Engineer: The binder covers a patch of helices and loops on heat shock protein 15 from Pseudomonadota, where positively charged side chains sit beside a tryptophan.

The target sequence is MSEPVRIDKWLWAARFYKTRSIAAHAVSGGKVQLNGDRVKPSRTVRVGDSLEINRNGLSWQIEVLILSARRGPASVAQALYQESEESVRKREAVTEQFRLASASTPRPQGKPDKKSRRQLRSLKW

The starting minibinder, 63 residues long, is PPRNIYDLIDRADEAGPEYEPLSDRMLDALAEPDARSPRARRRLFREFSREFRELRRELRRRQ

This is the structural model for those sequences.
Amino acid sequence: MSEPVRIDKWLWAARFYKTRSIAAHAVSGGKVQLNGDRVKPSRTVRVGDSLEINRNGLSWQIEVLILSARRGPASVAQALYQESEESVRKREAVTEQFRLASASTPRPQGKPDKKSRRQLRSLKW
Amino acid sequence: PPRNIYDLIDRADEAGPEYEPLSDRMLDALAEPDARSPRARRRLFREFSREFRELRRELRRRQ
Repeated sequence: MSEPVRIDKWLWAARFYKTRSIAAHAVSGGKVQLNGDRVKPSRTVRVGDSLEINRNGLSWQIEVLILSARRGPASVAQALYQESEESVRKREAVTEQFRLASASTPRPQGKPDKKSRRQLRSLKW
Repeated sequence: PPRNIYDLIDRADEAGPEYEPLSDRMLDALAEPDARSPRARRRLFREFSREFRELRRELRRRQ
């Protein structure tokens, strides 16, 4: 008997966020929509649900294929959902624009701090 | 050892399925508006740390 999976746990299992805390914060902040609606991090997901996930100026449009409460390797995580072809194209186009802009203005490449979700504000916001 | 409530949540998620209700409760507590202050978060960390240790002790008794 399969158990329900909270959206915050599923997003972490699918490797959209590094920790459940980050996933839950993103859901609460409106960066994730389930079937077009904002939801609480405790909302459970079903196979066939549509998610829009917005992070770092990038967007994923995905359909839930498999429920999982466990975070496995990337190949297992990618099997949990299907991303639309348009979503992939848009995301790759945006990533290329960021790469080209960065090549004209060098900037430091520090490792992200897993617990410093607010440190990005200290950079220029 | 966990340094804050976020480390504690990560530790609970890694510790096994018996800890899942605890990590769910920690995330729900953090989502409440009155948990926005540093004082509230330190209090939650102390309270949930005690709960984590109590659960670990209980599970070790059962082996």

Analyst: Every structure and binding effect we discuss is computed rather than measured. Each round makes substitutions in the running best, initially this binder.

Engineer: Round one changes Tyr6 to Gln in helix 1 and Asp24 to Trp in helix 2. Tyr6 rests against target Ser21, while Asp24 forms salt bridges with target Arg6, Lys9 and Arg20.

Analyst: The variant is predicted to bind worse and cannot be placed confidently, so its contacts are unknown. Losing an acid amid these positive charges is a plausible cause.

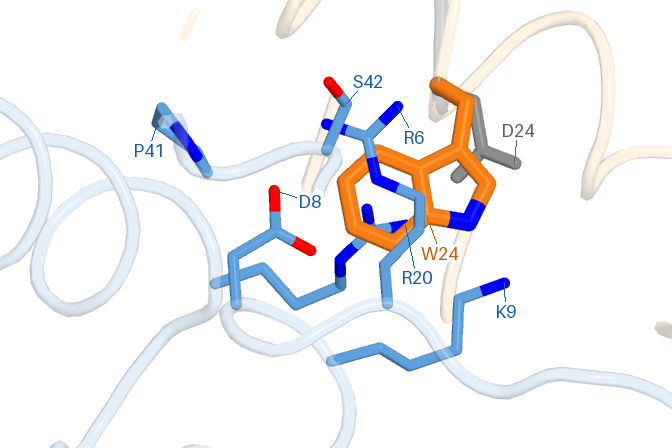
Asp24 to Trp overlaid on the earlier pose near target Arg6, Lys9 and Arg20, with the old side chain gray, the new orange and target residues blue. Only one of the repeated predictions is pictured each time, with dashes for its possible hydrogen bonds; the text counts only contacts that most of the models share.

Engineer: Round two makes Ser23 to Thr, Asp28 to Glu and Ser37 to Asn. In helix 2, Ser23 hydrogen-bonds to target Arg20 and Asp28 pairs with target Arg6. Loop residue Ser37 has no lasting contact.

Analyst: Predicted affinity is lower, with no reliable placement. Even conservative substitutions may disturb the geometry of polar contacts.

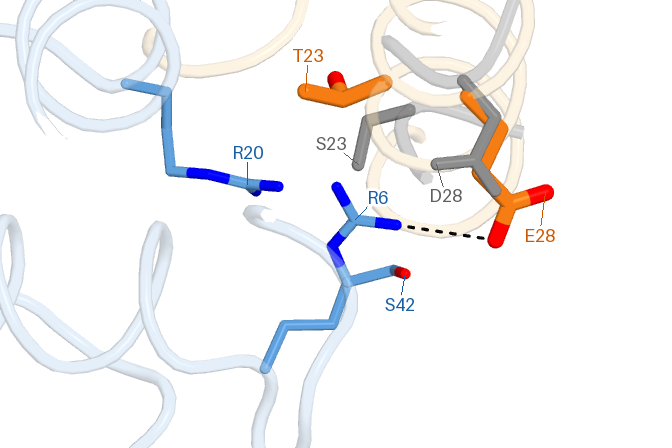
Asp28 to Glu and Ser23 to Thr, with target Arg6 and Arg20.

Engineer: Round three alters helix 1: Ile9 to Ala, Asp10 to Ser and Asp13 to Phe. Ile9 grazes target Ser21, Asp10 meets target Thr19, and Asp13 lies against target Trp12 while pairing with Arg20.

Analyst: That is a predicted loss, and the pose is uncertain. Removing two acids may weaken attraction to this basic surface.

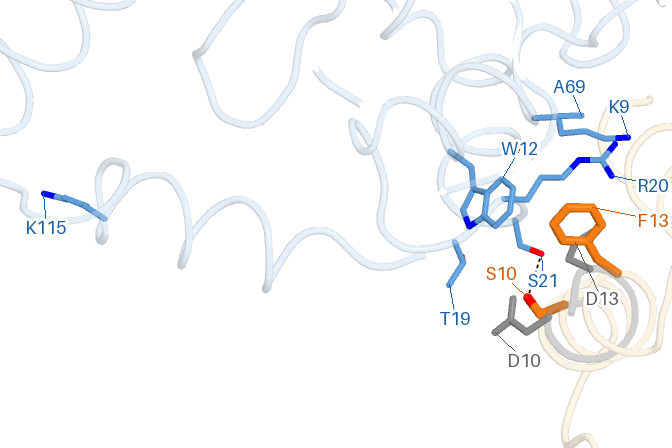
Asp13 to Phe and Asp10 to Ser, with target Trp12, Thr19 and Arg20.

Engineer: Round four combines Asp13 to Glu, beside target Trp12, with Leu27 to Tyr. Leu27, in helix 2, leans on target Arg20 and Ser21.

Analyst: It is a poorer predicted binder, without dependable contacts. Charge is preserved, so the larger side chains may fit badly.

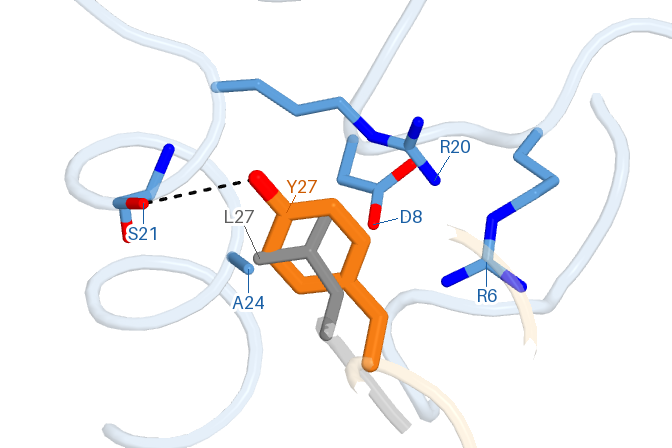
Leu27 to Tyr, with target Arg20, Ser21 and Ala24.

Engineer: Round five tries Asp10 to Thr and Asp13 to Ser, replacing the acids against target Thr19 and Arg20.

Analyst: This is expected to reduce affinity. No clear pose emerges, but a hydroxyl cannot replace Asp13's salt bridge, which may matter.

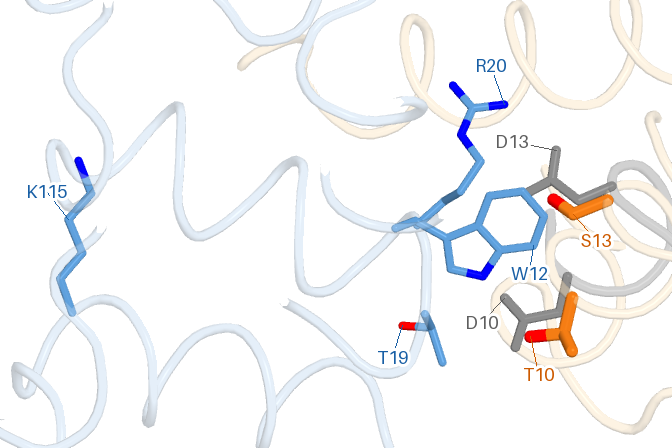
Asp13 to Ser and Asp10 to Thr, with target Trp12, Thr19 and Arg20.

Engineer: What about round six, with Tyr6 to Asn and Ile9 to His by target Ser21, plus Asp13 to Tyr by target Trp12?

Analyst: It is predicted to bind worse. The interface is unresolved, so contacts cannot tell us which substitution is responsible.

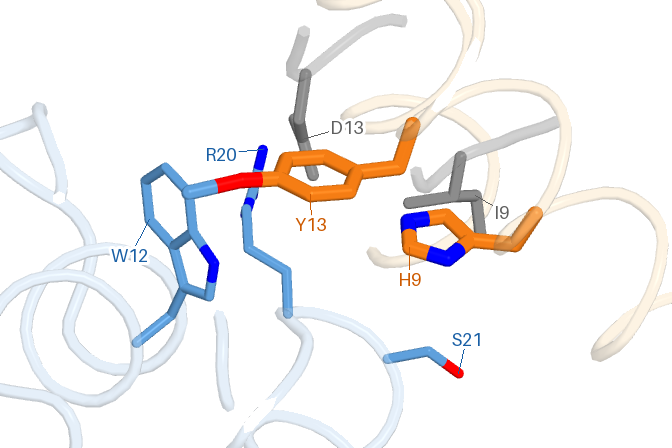
Asp13 to Tyr and Ile9 to His, with target Trp12, Arg20 and Ser21.

Engineer: Round seven joins Leu27 to Tyr with Asp28 to Glu, altering the contacts with target Arg20, Ser21 and Arg6.

Analyst: Predicted affinity is lower and the placement doubtful. Added bulk might crowd helix 2 against the target, though neither substitution is tested alone.

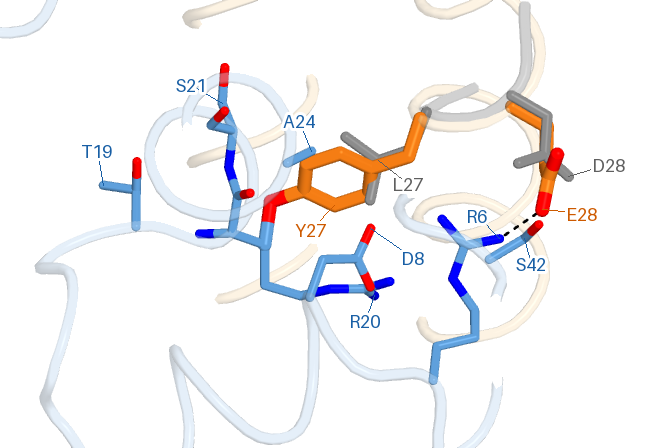
Leu27 to Tyr and Asp28 to Glu, with target Arg6, Arg20 and Ala24.

Engineer: Round eight makes Tyr6 to Trp, against target Ser21, and Ser23 to Asn, at the hydrogen bond to target Arg20.

Analyst: The result is a predicted loss, with no trustworthy pose. Both side chains grow, perhaps beyond what their sites accommodate.

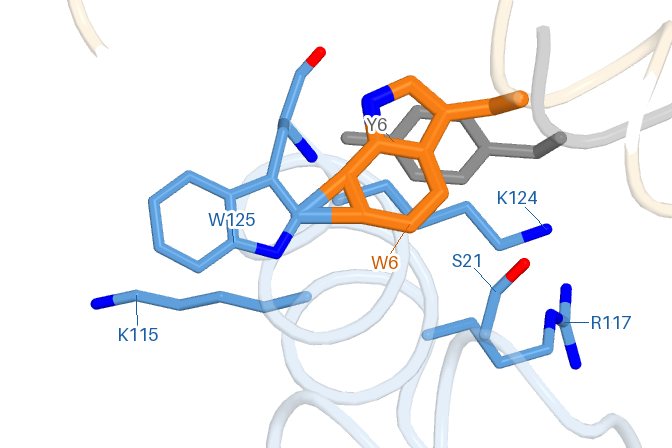
Tyr6 to Trp, with target Ser21, Lys115 and Trp125.

Engineer: Round nine changes Asp13 to Tyr, Glu20 to Asn and Asp24 to Glu. Glu20, in helix 2, pairs with target Lys9, and the other two both reach target Arg20.

Analyst: This is a poorer predicted binder whose position is unsettled. Giving up two salt-bridging acids could account for that.

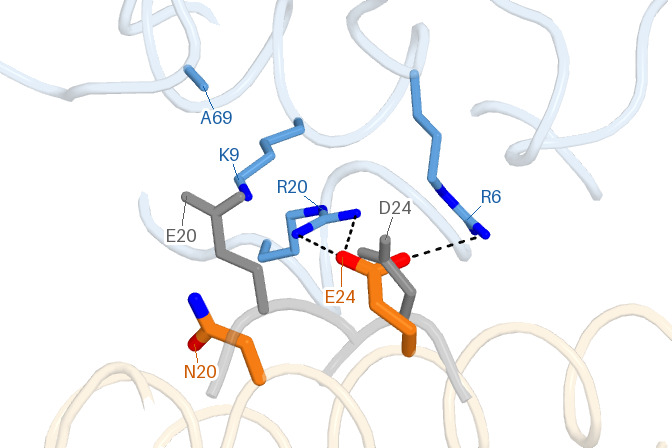
Asp24 to Glu and Glu20 to Asn, with target Arg6, Lys9 and Arg20.

Engineer: Round ten makes Tyr6 to Phe, against target Ser21, and Asp13 to Met, against target Trp12 and Arg20.

Analyst: It is predicted to bind far better and becomes the running best. Met13 gives up the salt bridge but nestles against target Lys9, Trp12 and Arg20. Binder Asp10 gains hydrogen bonds to target Ser21, Phe6 gains a backbone hydrogen bond there, and Asp24 loses target Arg6. Flexible, nonpolar methionine probably suits the tryptophan ring and the hydrocarbon stems of lysine and arginine, but the two substitutions share the credit.

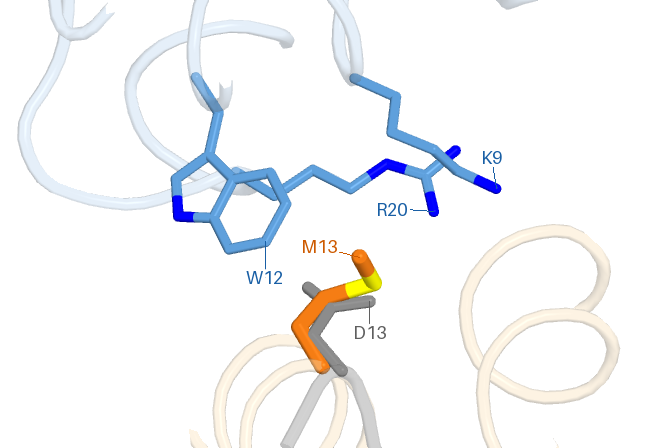
Asp13 to Met, with target Lys9, Trp12 and Arg20.

Engineer: With Phe6 and Met13 carried forward, round eleven tries Ile9 to Glu, Asp10 to Tyr and Met13 to Leu. The first two positions touch target Ser21, and the third target Trp12.

Analyst: Predicted affinity is far lower, with no reliable pose. Tyrosine may disrupt Asp10's hydrogen bonds, and branched leucine may fit less well than methionine.

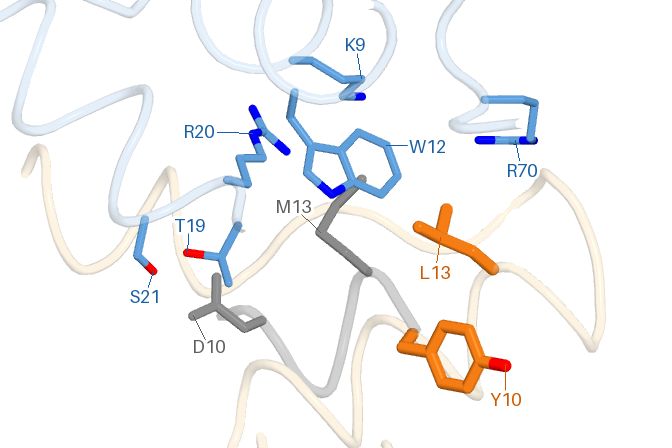
Asp10 to Tyr and Met13 to Leu overlaid on the earlier pose, with target Trp12, Thr19 and Ser21.

Engineer: Round twelve makes Glu20 to Asp and Pro33 to Ala. Glu20 now bridges target Lys9 and Arg70, while loop residue Pro33 has no regular partner.

Analyst: That is a large predicted loss, and the uncertain contacts do not explain it. Either the shorter acid or a looser loop might contribute.

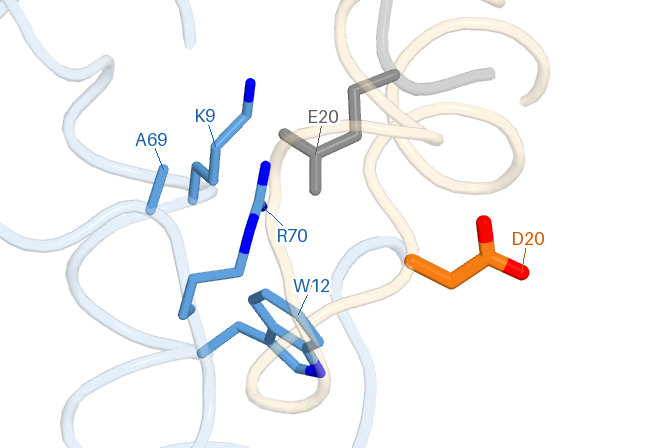
Glu20 to Asp overlaid on the earlier pose, with target Lys9, Trp12 and Arg70.

Engineer: Round thirteen has Asp10 to Asn, at the hydrogen bonds to target Ser21, and Asp24 to Glu, at the bridges to target Lys9 and Arg20.

Analyst: The pair is expected to reduce affinity sharply and leaves the placement unclear. Charge at position 10 or length at 24 may matter.

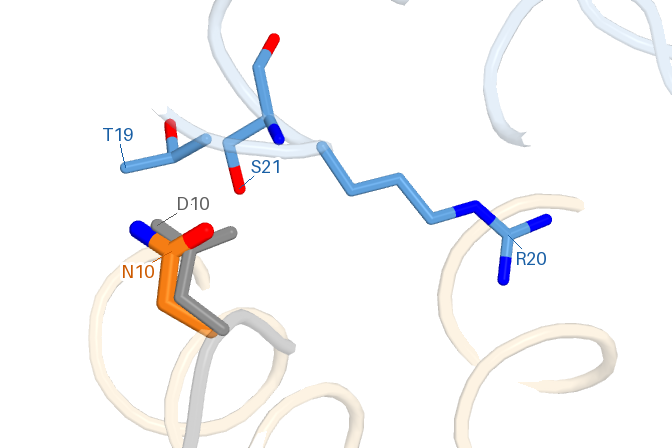
Asp10 to Asn overlaid on the earlier pose, with target Thr19, Arg20 and Ser21.

Engineer: Round fourteen makes Met13 to Gln by target Trp12, Glu20 to Met by target Lys9, and Leu27 to Ile. Leu27 now contacts target Arg20 and Ala24.

Analyst: It is a much poorer predicted binder, with no settled interface. Added polarity at 13, lost charge at 20 and altered branching at 27 are all possible causes.

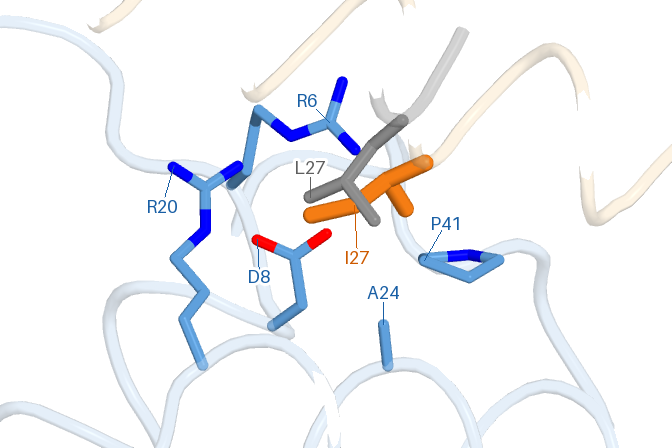
Leu27 to Ile, with target Arg20 and Ala24.

Engineer: Round fifteen pairs Asp10 to Thr, by target Thr19 and Ser21, with Glu20 to Asp, by target Lys9 and Arg70.

Analyst: It is predicted to bind far worse and lacks a dependable pose. Threonine may be a poor replacement for Asp10, though its effect is not isolated.

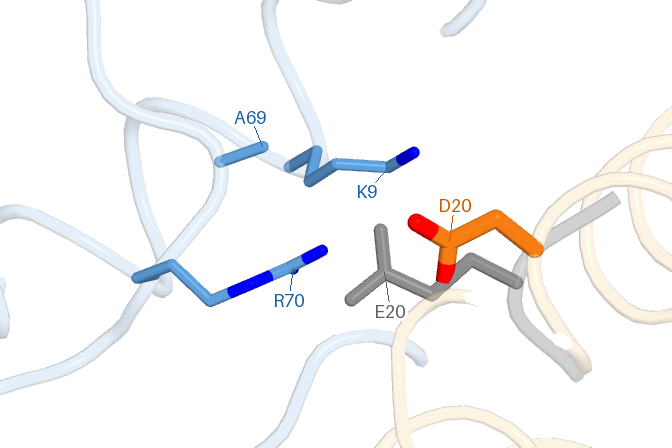
Glu20 to Asp overlaid on the earlier pose, with target Lys9, Ala69 and Arg70.

Engineer: Round sixteen tries Ile9 to Leu, Met13 to Leu and Glu20 to Tyr, at contacts with target Ser21, Trp12 and Arg70 respectively.

Analyst: Predicted affinity is much lower. The new contacts are unknown, but tyrosine cannot keep Glu20's salt bridges, a likely cost.

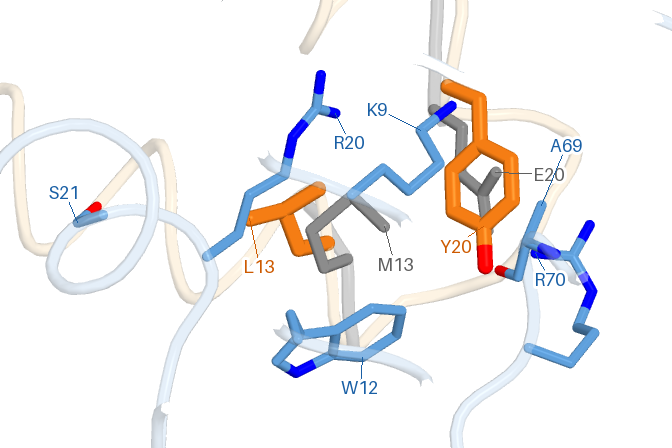
Glu20 to Tyr and Met13 to Leu overlaid on the earlier pose, with target Lys9, Trp12 and Arg70.

Engineer: Round seventeen makes Phe6 to Tyr and Ile9 to Tyr, both by target Ser21, and Leu27 to Tyr, against target Arg20 and Ala24.

Analyst: The predicted loss is large and the pose unreliable. Every variant with Tyr27 fares worse, suggesting the ring is too bulky there, although it always accompanies other substitutions.

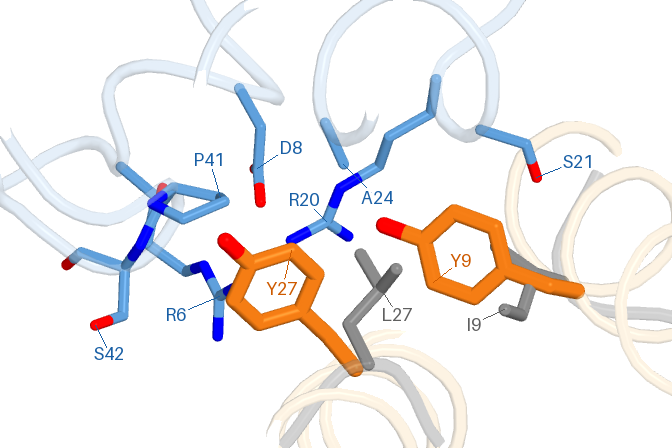
Leu27 to Tyr and Ile9 to Tyr overlaid on the earlier pose, with target Arg20, Ser21 and Ala24.

Engineer: Round eighteen changes Pro17 to Asp, Glu20 to Gln and Asp24 to Tyr in helix 2. Pro17 brushes target Arg70, and the acids between them engage target Lys9, Arg20 and Arg70.

Analyst: This is expected to reduce affinity greatly, with no clear placement. The new acid probably cannot compensate for the lost salt bridges.

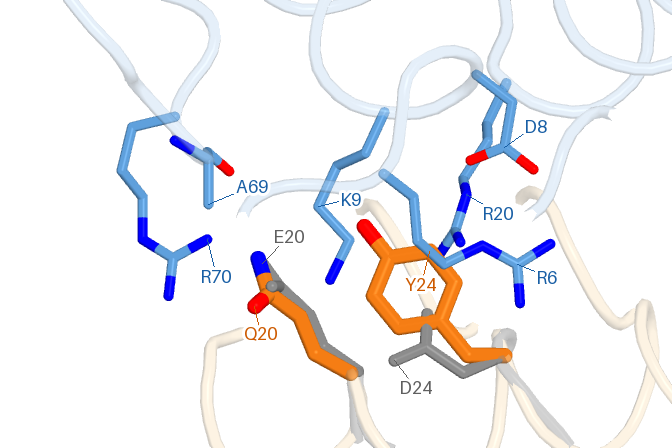
Asp24 to Tyr and Glu20 to Gln overlaid on the earlier pose, with target Lys9, Arg20 and Arg70.

Engineer: Round nineteen makes Pro1 to Gly, Phe6 to Tyr and Glu20 to Asp. Pro1, at the chain's tip, has no stable contact. Phe6 meets target Ser21, and Glu20 bridges target Lys9 and Arg70.

Analyst: Predicted affinity is far higher, making this the running best. Asp20 keeps both bridges, Gly1 has no steady partner, Tyr6 only skims target Ser21, and Asp10 loses its hydrogen bonds to that serine. These contacts do not explain the gain. Both Asp20 and the return to Tyr6 also appear in losing variants, so their value seems to depend on the accompanying substitutions.

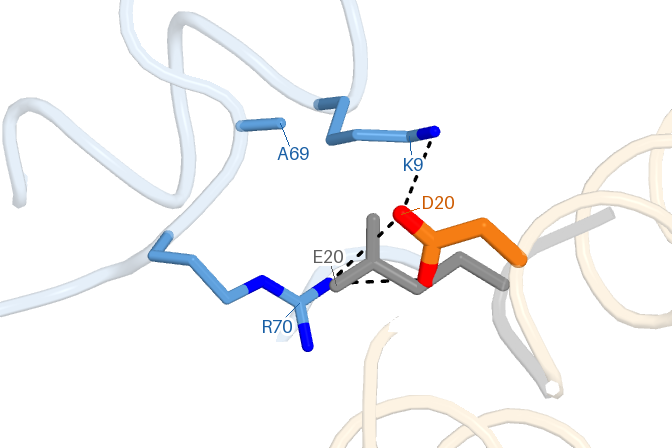
Glu20 to Asp, with the earlier binder overlaid on the new pose beside target Lys9, Ala69 and Arg70.

Engineer: Which design is best overall?

Analyst: The one from round nineteen, which is predicted to bind far better than the start. Its net substitutions are Pro1 to Gly, Asp13 to Met and Glu20 to Asp.

Its sequence is GPRNIYDLIDRAMEAGPEYDPLSDRMLDALAEPDARSPRARRRLFREFSREFRELRRELRRRQ

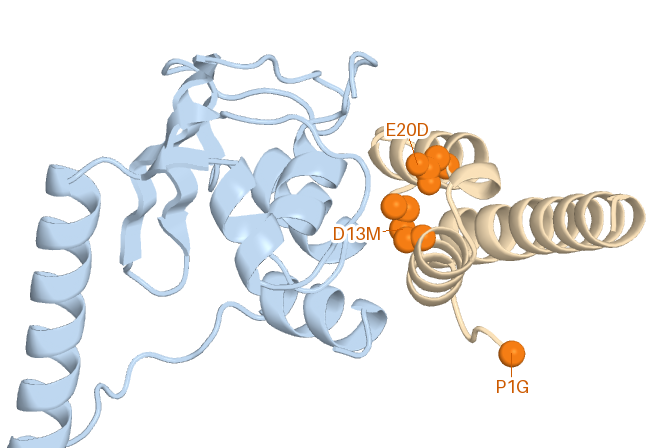
The final complex, with the target pale blue, the binder pale orange and side chains that differ from the start as orange spheres.

Engineer: So what does this target want from a binder?

Analyst: The predictions favor acids for its positive charges, alongside moderately sized nonpolar side chains. On helix 2, Asp20 pairs with target Lys9 and Arg70, Asp24 with target Lys9 and Arg20, and Asp28 with target Arg6. The binder's small Ser23 hydrogen-bonds to target Arg20, and Leu27 covers target Arg20 and Ala24. On helix 1, Asp10 rests on target Thr19, while flexible Met13 lies against target Lys9, Trp12 and Arg20.

The predictions disfavor variants with aromatic rings at binder positions 13 or 27, neutral residues at 10, 20 or 24, or longer acids at 24 or 28. Every round changes several residues, so these preferences are inferred from combinations.